# Tuning an antibody Fv against an Alistipes DUF2089 protein

The target is a DUF2089 family protein from Alistipes sp. The site lies in its C-terminal half, across several helices and a short connecting loop.

Target sequence: MATKKLPKVCPSCGGVLNVHMMHCTGCETTIEGDYVLPTLMRLSEEDQKFVYDFMMCSGSLKALAQKMGLSYPSVRNRLDELIDELGRLG

Starting Fv: VH: EVQLVESGGGLVQPDGSLRLSCAVSGYTFSEEFEINWIRQTPGKGLEWVASVDDDGDTDYNPSVKGRITISRDGSKNTFYLQMNSLRAEDTAVYYCAKKGFSGSGNAKIVWGQGTLVTVSS VL: DIQLTQSPSSLSASVGDRVTITCRASKSVEYYGRLYLNWYQQKPGRAPKLLIYAANRLESGVPSRFSGSGSGTDFTLTISSLQPEDFATYYCQQDLMKNRTFGQGTKVEIK

The predicted pose of the binder on its target:
Amino acid sequence: MATKKLPKVCPSCGGVLNVHMMHCTGCETTIEGDYVLPTLMRLSEEDQKFVYDFMMCSGSLKALAQKMGLSYPSVRNRLDELIDELGRLG
Amino acid sequence: EVQLVESGGGLVQPDGSLRLSCAVSGYTFSEEFEINWIRQTPGKGLEWVASVDDDGDTDYNPSVKGRITISRDGSKNTFYLQMNSLRAEDTAVYYCAKKGFSGSGNAKIVWGQGTLVTVSS
Amino acid sequence: DIQLTQSPSSLSASVGDRVTITCRASKSVEYYGRLYLNWYQQKPGRAPKLLIYAANRLESGVPSRFSGSGSGTDFTLTISSLQPEDFATYYCQQDLMKNRTFGQGTKVEIK
């Protein structure tokens, strides 16, 4: 079964969404509050995929570029943009 | 300020050899960068030829593989393009260009003025 | 390898005109949600100058009349109001693959 993607922005106003309720799939406990998503969870799906692939190469951009058949500047530019986005989300 | 100056162009006979130089100033050894050679002809426009990075890793356009070698001076400020077995289609203006990488995202590119290589009998 | 085809090869326009140049890639130049398509301007006797990177991002110091758009394999450079200094040749370029490639160029001439 495909898991639904977590919405992160309000579809009506474009504002940032927080988590108001979570439930335990094991014991039916619910937890209510106003919880902000951790910074890494606020990255786009594409950013998260890049982080995953980068870490799976032990943080080697050259290994990632070689594995994917890409130029080194292309993966370096992608990483630099991710770092800049993380700085903005801070 | 980063500056690049190409030299070593000139007239060469077919099957001859020529070494181009790119003198780079205004950067520090701790920067990540890539030096690129790009050539331009009136008929084919712009064509990437080769690159070398700060670690010494090289890439080549398949069309020049085996005839052209990019390298770096041991003192690190000069980069070379060794061209062998030259053909008429290698006639072009050759540019060197430096792509620098910052920790904040946008890679900057600086070009030299170009040097003309003419291959004719 | 990714071939880039520009259209038109040349055009004539007057100062103040809106100019549109297209670039078609033989394969997608998108990876991890980033578009690896750049636009350069070149005047005679000069090295190319970067105008647009990542398909739609304006390089520092480039006038806002220049803009880029597109996705997948189809890209457009637009000059909203042509100025005298904009008469030049324009190239698209992809830097995704190890073999970086350029389009054949579009010459923009004064009418």

Every structure and outcome here comes from computational prediction, not from an assay. Binder residues carry HC (heavy chain) or LC (light chain), and unprefixed residues belong to the target. Numbering runs sequentially along each chain, not by an antibody scheme.

In the starting model, HC D53, HC D55 and HC D57 form salt bridges with K62, while HC F101 rests on P73 and R76. LC Y32 lies against K49, F50, D53 and R78, and LC L96 follows the loop at L70 and S71.

## Round 1: LC G33I

The binder bearing LC G33I is predicted to stick to the target less well than the starting design. This CDR-L1 glycine only grazes E46, and isoleucine only grazes E81. Although a few contacts appear elsewhere, neighbouring LC Y32 comes away from K49 and F50, and HC F101 leaves R76. Glycine may allow a loop shape that a branched side chain disturbs. The replacement is dropped.

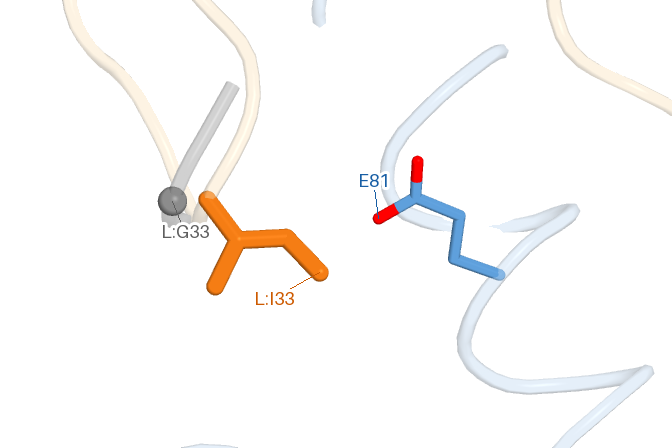
LC G33I near E81, with the old binder laid onto the new pose; the old residue is gray, the new one orange and the target blue. In every panel, a dashed line is a polar contact in that particular model; the description keeps to bonds found in a majority of the models.

## Round 2: HC E32R

With HC E32R, predicted binding holds about steady. The CDR-H1 glutamate hydrogen-bonds to Y72 and forms a salt bridge with R76. Arginine keeps a hydrogen bond to Y72 and also lies against it, but brings positive charge close to K62 and R76. Extra packing plausibly offsets the poorer electrostatics. The starting design stays.

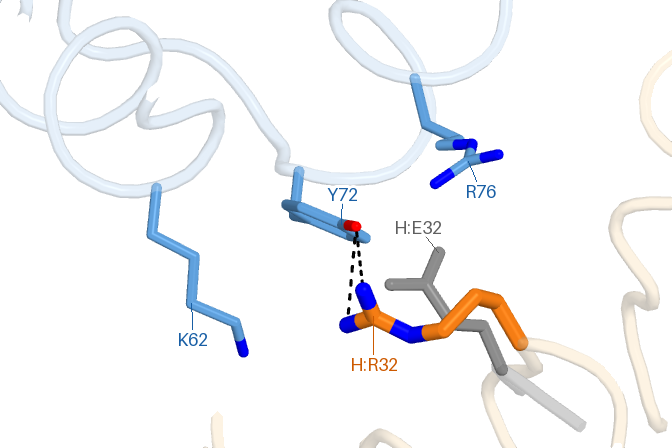
HC E32R with K62, Y72 and R76.

## Round 3: HC S104T, LC R34Y and LC L96E

Together, HC S104T, LC R34Y and LC L96E are predicted to weaken binding. Beforehand, HC S104 in CDR-H3 just brushes D80 and D84, while LC R34 in CDR-L1 contacts R78 and pairs with E81. LC L96 in CDR-L3 covers L70 and makes backbone hydrogen bonds to S71 and S74.

The variant cannot be placed reliably, so its contacts are unknown. Losing a salt bridge or putting a carboxylate beside L70 could each hurt, but no single replacement can be blamed. None is kept.

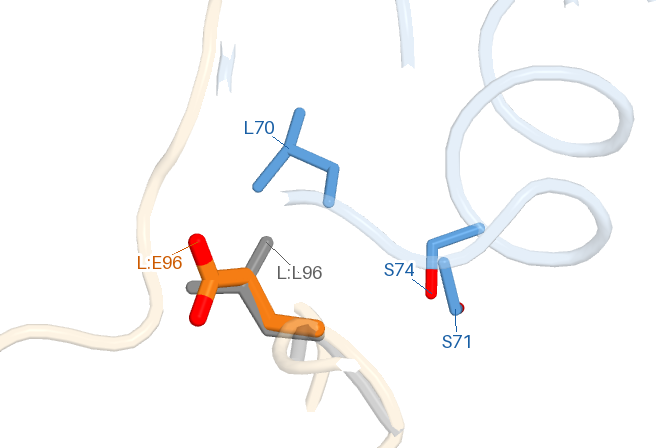
LC L96E with L70, S71 and S74.

## Round 4: HC D55W

Under HC D55W, the computed affinity hardly moves. This CDR-H2 position gives up its salt bridge with K62, and the indole settles against K62 and Y72. LC Y31 also picks up F50 and V75. It looks like an even exchange of charge pairing for nonpolar contact, and the aspartate stays.

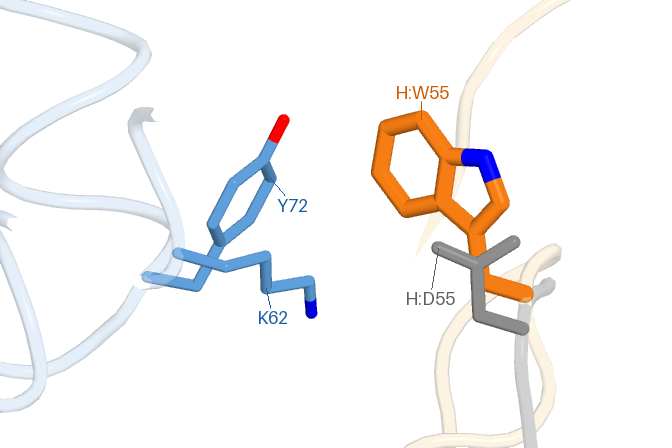
HC D55W with K62 and Y72.

## Round 5: HC F101Q, LC Y32N and LC L96P

The binder bearing HC F101Q, LC Y32N and LC L96P is predicted to stick far worse than the starting design. Two aromatic rings become smaller amides, one facing P73 and R76, the other facing K49, F50, D53 and R78. Proline also removes the backbone NH where CDR-L3 pairs with S71. Any of these could be costly, but they arrive together and yield no trustworthy complex to inspect. All three are dropped.

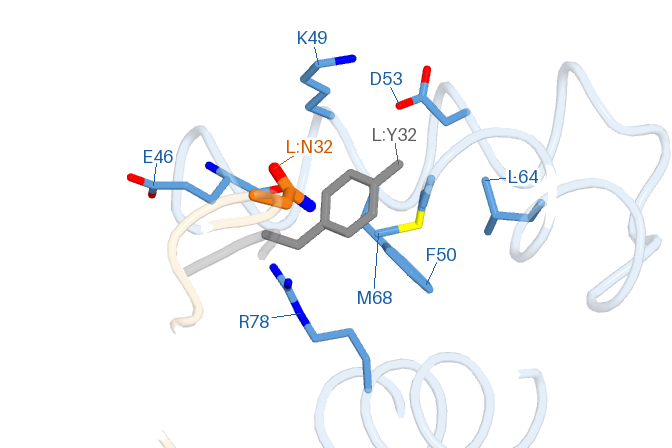
LC Y32N with target residues including K49, F50, D53 and R78.

## Round 6: LC Y32D

With LC Y32D, modelled binding weakens sharply. The CDR-L1 tyrosine provides broad packing, a hydrogen bond to D53 and a backbone hydrogen bond to R78. The variant's pose is too uncertain to read, but aspartate lacks the ring's surface and could repel D53. Because this replacement comes alone, it shows that the position matters to the prediction. Tyrosine stays.

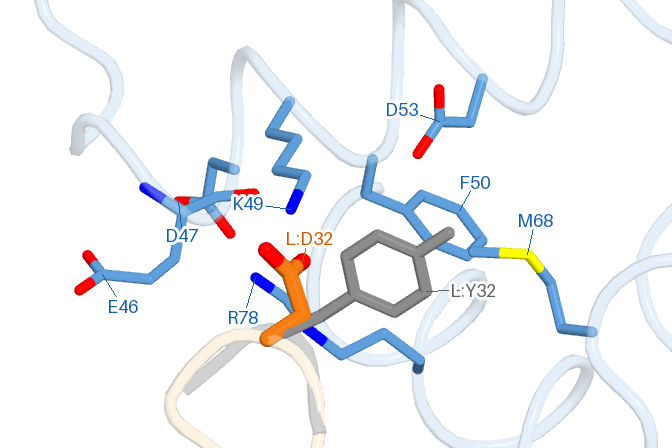
LC Y32D laid onto the earlier design's pose, near K49, F50, D53 and R78.

## Round 7: HC S102W

HC S102W is predicted to strengthen binding. The CDR-H3 serine scarcely reaches R76 and D80, whereas tryptophan lies across N77 and E81 and makes a backbone hydrogen bond to N77. HC F101 gains N77 too, and LC Y31 gains F50 and V75, though some packing elsewhere is lost, including HC K99 against P73.

The likely benefit is that a large side chain covers helix surface that serine leaves open. This becomes the best design so far.

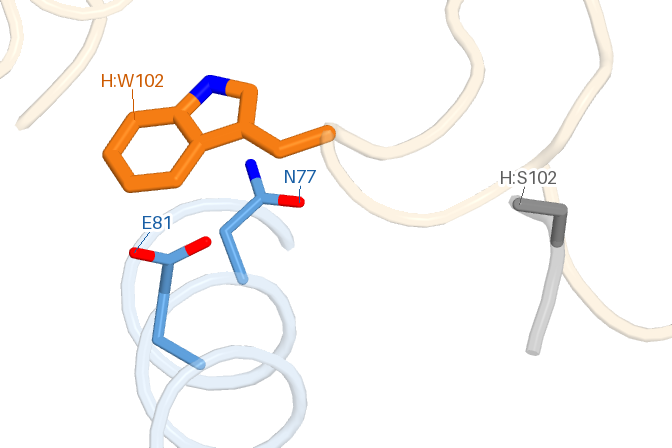
HC S102W with N77 and E81, the old binder laid onto the new pose.

## Round 8: HC F101Y

Under HC F101Y, the expected affinity stays about level. Either ring at this CDR-H3 position contacts Y72, P73, R76 and N77. The added hydroxyl finds no new partner, which suggests that the ring does the work. Phenylalanine is retained.

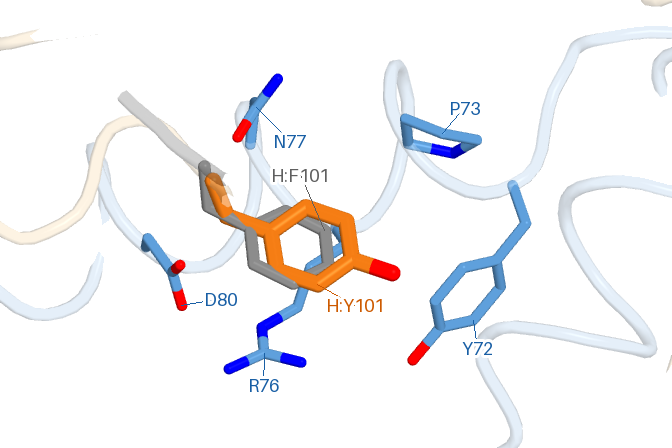
HC F101Y with Y72, P73, R76, N77 and D80.

## Round 9: LC G33H

The binder bearing LC G33H is expected to hold the target less well than the best design so far. Glycine's faint touch on E46 goes, and histidine finds no lasting partner. The adjacent LC tyrosines gain contacts, but HC F101 loses R76 and N77, and HC W102 loses its hydrogen bond to N77. As with isoleucine, added bulk here seems to shift the wider interface. Glycine stays.

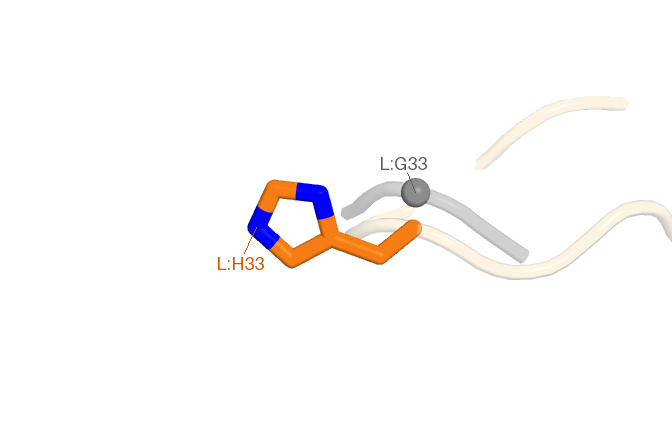
LC G33H, the old binder laid onto the new pose, with no target residue close enough to draw.

## Round 10: HC D53L

With HC D53L, computed binding improves. This CDR-H2 aspartate shares K62 with HC D55 and HC D57, so its salt bridge may be dispensable. Leucine instead sits against Y72, giving that ring a nonpolar neighbour. The similar trade with HC D55W is neutral, so the exact position or side-chain shape probably matters. HC D53L is carried forward alongside HC S102W.

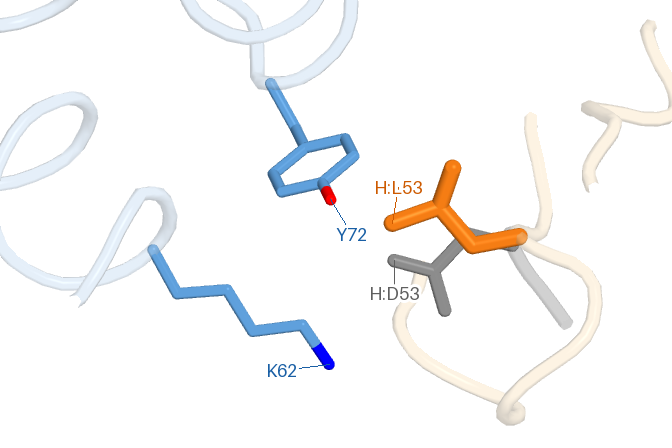
HC D53L with K62 and Y72.

## Round 11: HC F101Y

Now tried with HC L53 in place, HC F101Y is predicted to leave binding essentially unchanged. Both rings rest on P73, R76 and N77, so the two aromatics again look interchangeable. The best design so far keeps phenylalanine.

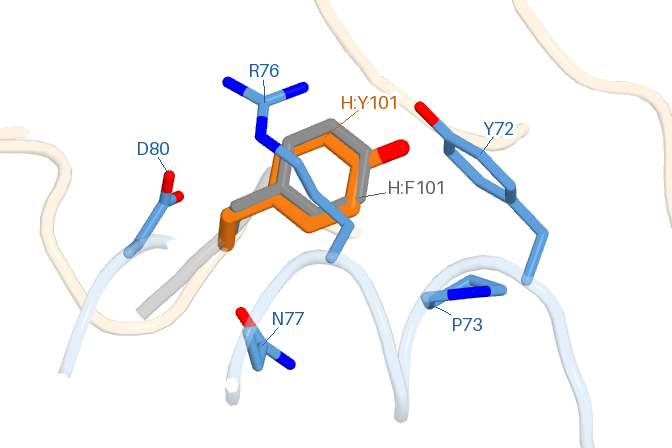
HC F101Y among Y72, P73, R76, N77 and D80.

## Round 12: HC W102R

Under HC W102R, the modelled affinity scarcely shifts. Tryptophan's contacts with N77 and E81 give way to arginine lying along D80 and I83, with a backbone hydrogen bond to D80. Packing elsewhere shows both gains and losses. A long cationic side chain apparently finds an equally useful seat on this acidic stretch of helix. Tryptophan stays.

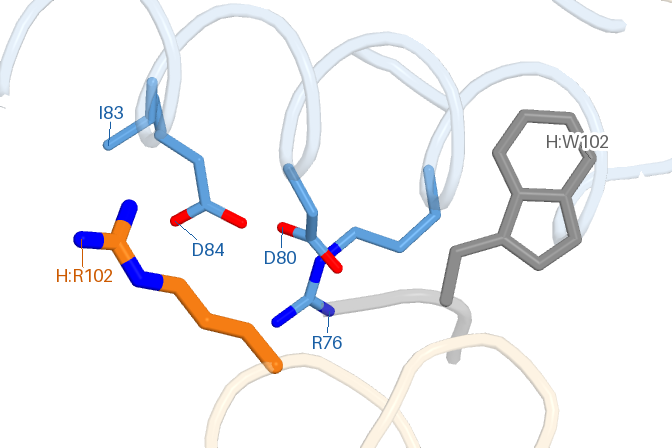
HC W102R with R76, D80, I83 and D84, the old binder laid onto the new pose.

## Round 13: LC Y32D

The binder bearing LC Y32D, now on top of HC D53L and HC S102W, is predicted to stick worse than the best design so far. Aspartate contacts R78 and forms a salt bridge with it, but tyrosine's packing against K49 and F50 disappears, as do its hydrogen bonds to D53 and R78. Even with some new contacts elsewhere, a charge pair seems a poor substitute for the ring. The replacement is dropped.

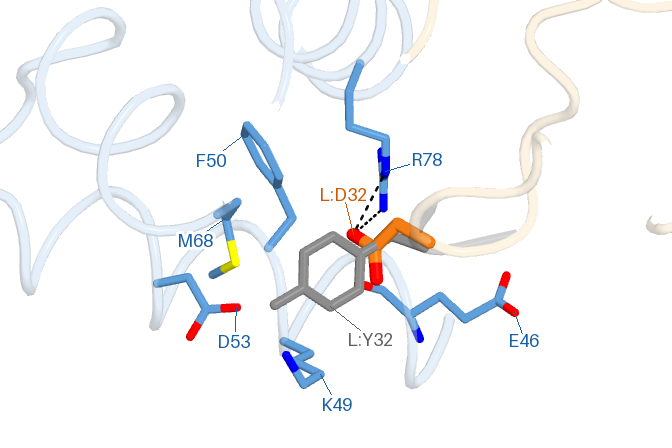
LC Y32D with target residues including K49, F50, D53 and R78.

## Round 14: HC W102K

With HC W102K, predicted binding remains much the same. Lysine leaves tryptophan's site on N77 and E81 to run along D80 and D84, making a backbone hydrogen bond to the former and a salt bridge with the latter. As with arginine, the new contacts appear to compensate for the old. Tryptophan is retained.

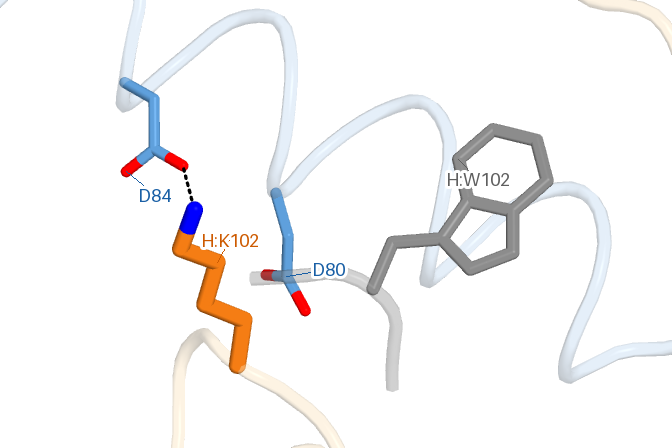
HC W102K with D80 and D84, the old binder laid onto the new pose.

## Round 15: HC W102Q

HC W102Q is predicted to weaken binding. Glutamine gives up N77 and E81 without settling anywhere else. HC F101 also loses N77, but that happens with arginine and lysine too, so it is unlikely to be the cause. The better inference is that HC position 102 needs a grip of its own on the helix, which tryptophan, arginine and lysine achieve and serine and glutamine do not. Tryptophan stays.

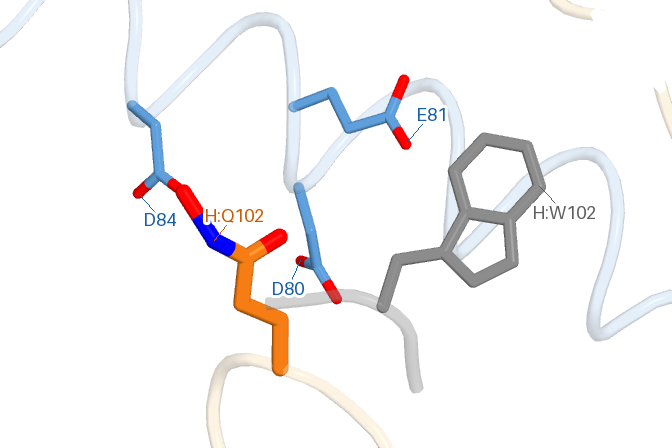
HC W102Q with D80, E81 and D84, the old binder laid onto the new pose.

## Round 16: LC L96Y

Under LC L96Y, the computed affinity falls steeply. Leucine fits against L70 while its backbone bonds to S71 and S74. No dependable pose emerges for tyrosine, so contacts cannot settle the cause. One possibility is that the larger ring crowds the target loop and keeps the backbones from pairing. Leucine stays.

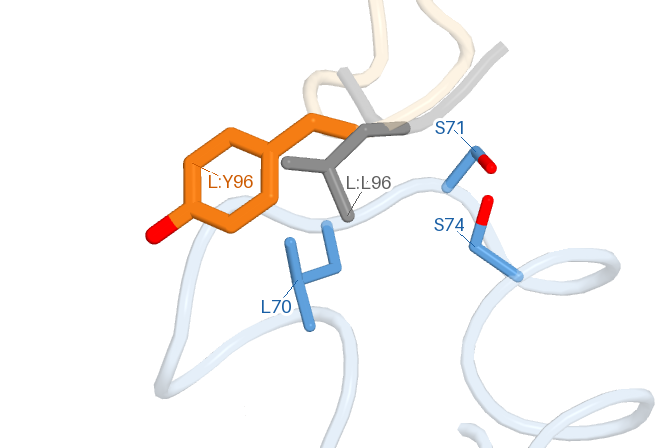
LC L96Y with L70, S71 and S74.

## Round 17: HC F101Y, HC G103L and LC A55N

The binder bearing HC F101Y, HC G103L and LC A55N is predicted to stick better than the best design so far. HC Y101 keeps the ring's contacts with P73, R76 and N77. Further along CDR-H3, HC G103 has no stable partner, whereas leucine reaches D80, E81 and D84. LC position 55, in CDR-L2, makes no consistent contact in either form.

Elsewhere, LC Y32 regains packing against D53, LC M97 meets L70, and LC K98 pairs backbone to backbone with G69. The new leucine is a plausible contributor, since even acidic residues offer methylene groups to pack against. However, neither it nor LC A55N is tested alone, so the gain belongs to the set. All three are kept.

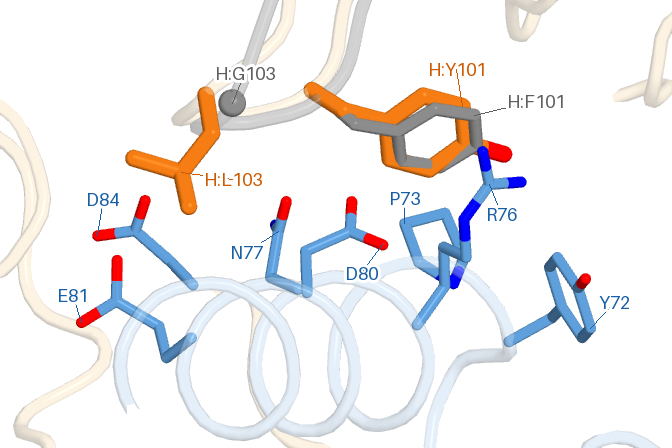
HC F101Y and HC G103L with Y72, P73, R76, N77, D80, E81 and D84.

## The resulting design and what the target wants

The best design overall carries HC D53L, HC F101Y, HC S102W, HC G103L and LC A55N. It is predicted to bind far better than the start, with a confidently modelled interface.

Final Fv: VH: EVQLVESGGGLVQPDGSLRLSCAVSGYTFSEEFEINWIRQTPGKGLEWVASVLDDGDTDYNPSVKGRITISRDGSKNTFYLQMNSLRAEDTAVYYCAKKGYWLSGNAKIVWGQGTLVTVSS VL: DIQLTQSPSSLSASVGDRVTITCRASKSVEYYGRLYLNWYQQKPGRAPKLLIYANNRLESGVPSRFSGSGSGTDFTLTISSLQPEDFATYYCQQDLMKNRTFGQGTKVEIK

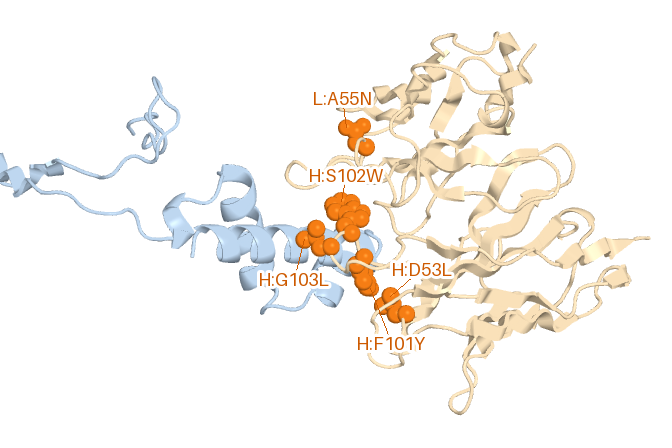
The whole final complex, with the target pale blue, the binder pale orange and side chains that differ from the start as orange spheres.

On the light chain, the predictions favor tyrosine at LC 32 against K49, F50, D53 and R78, with glycine beside it at LC 33. They also favor leucine at LC 96, where the binder meets L70 and pairs with the S71 backbone.

On the heavy chain, they favor covering the helix from Y72 to D84. That means leucine at HC 53, phenylalanine or tyrosine at HC 101, and tryptophan, arginine or lysine at HC 102. Leucine at HC 103 fits this pattern, though it is supported only in combination. Salt bridges to K62, R76 and E81 persist around this core, but those from HC E32 and HC D55 can each be traded for packing at little predicted cost.

The predictions argue against aspartate at LC 32, bulky side chains at LC 33, tyrosine at LC 96, and residues at HC 102 that fail to engage the helix. Asparagine at LC 32 and glutamate or proline at LC 96 are also suspect, although they appear only alongside other replacements. Charged as this site is, the models favor well-placed packing over simply adding charge pairs.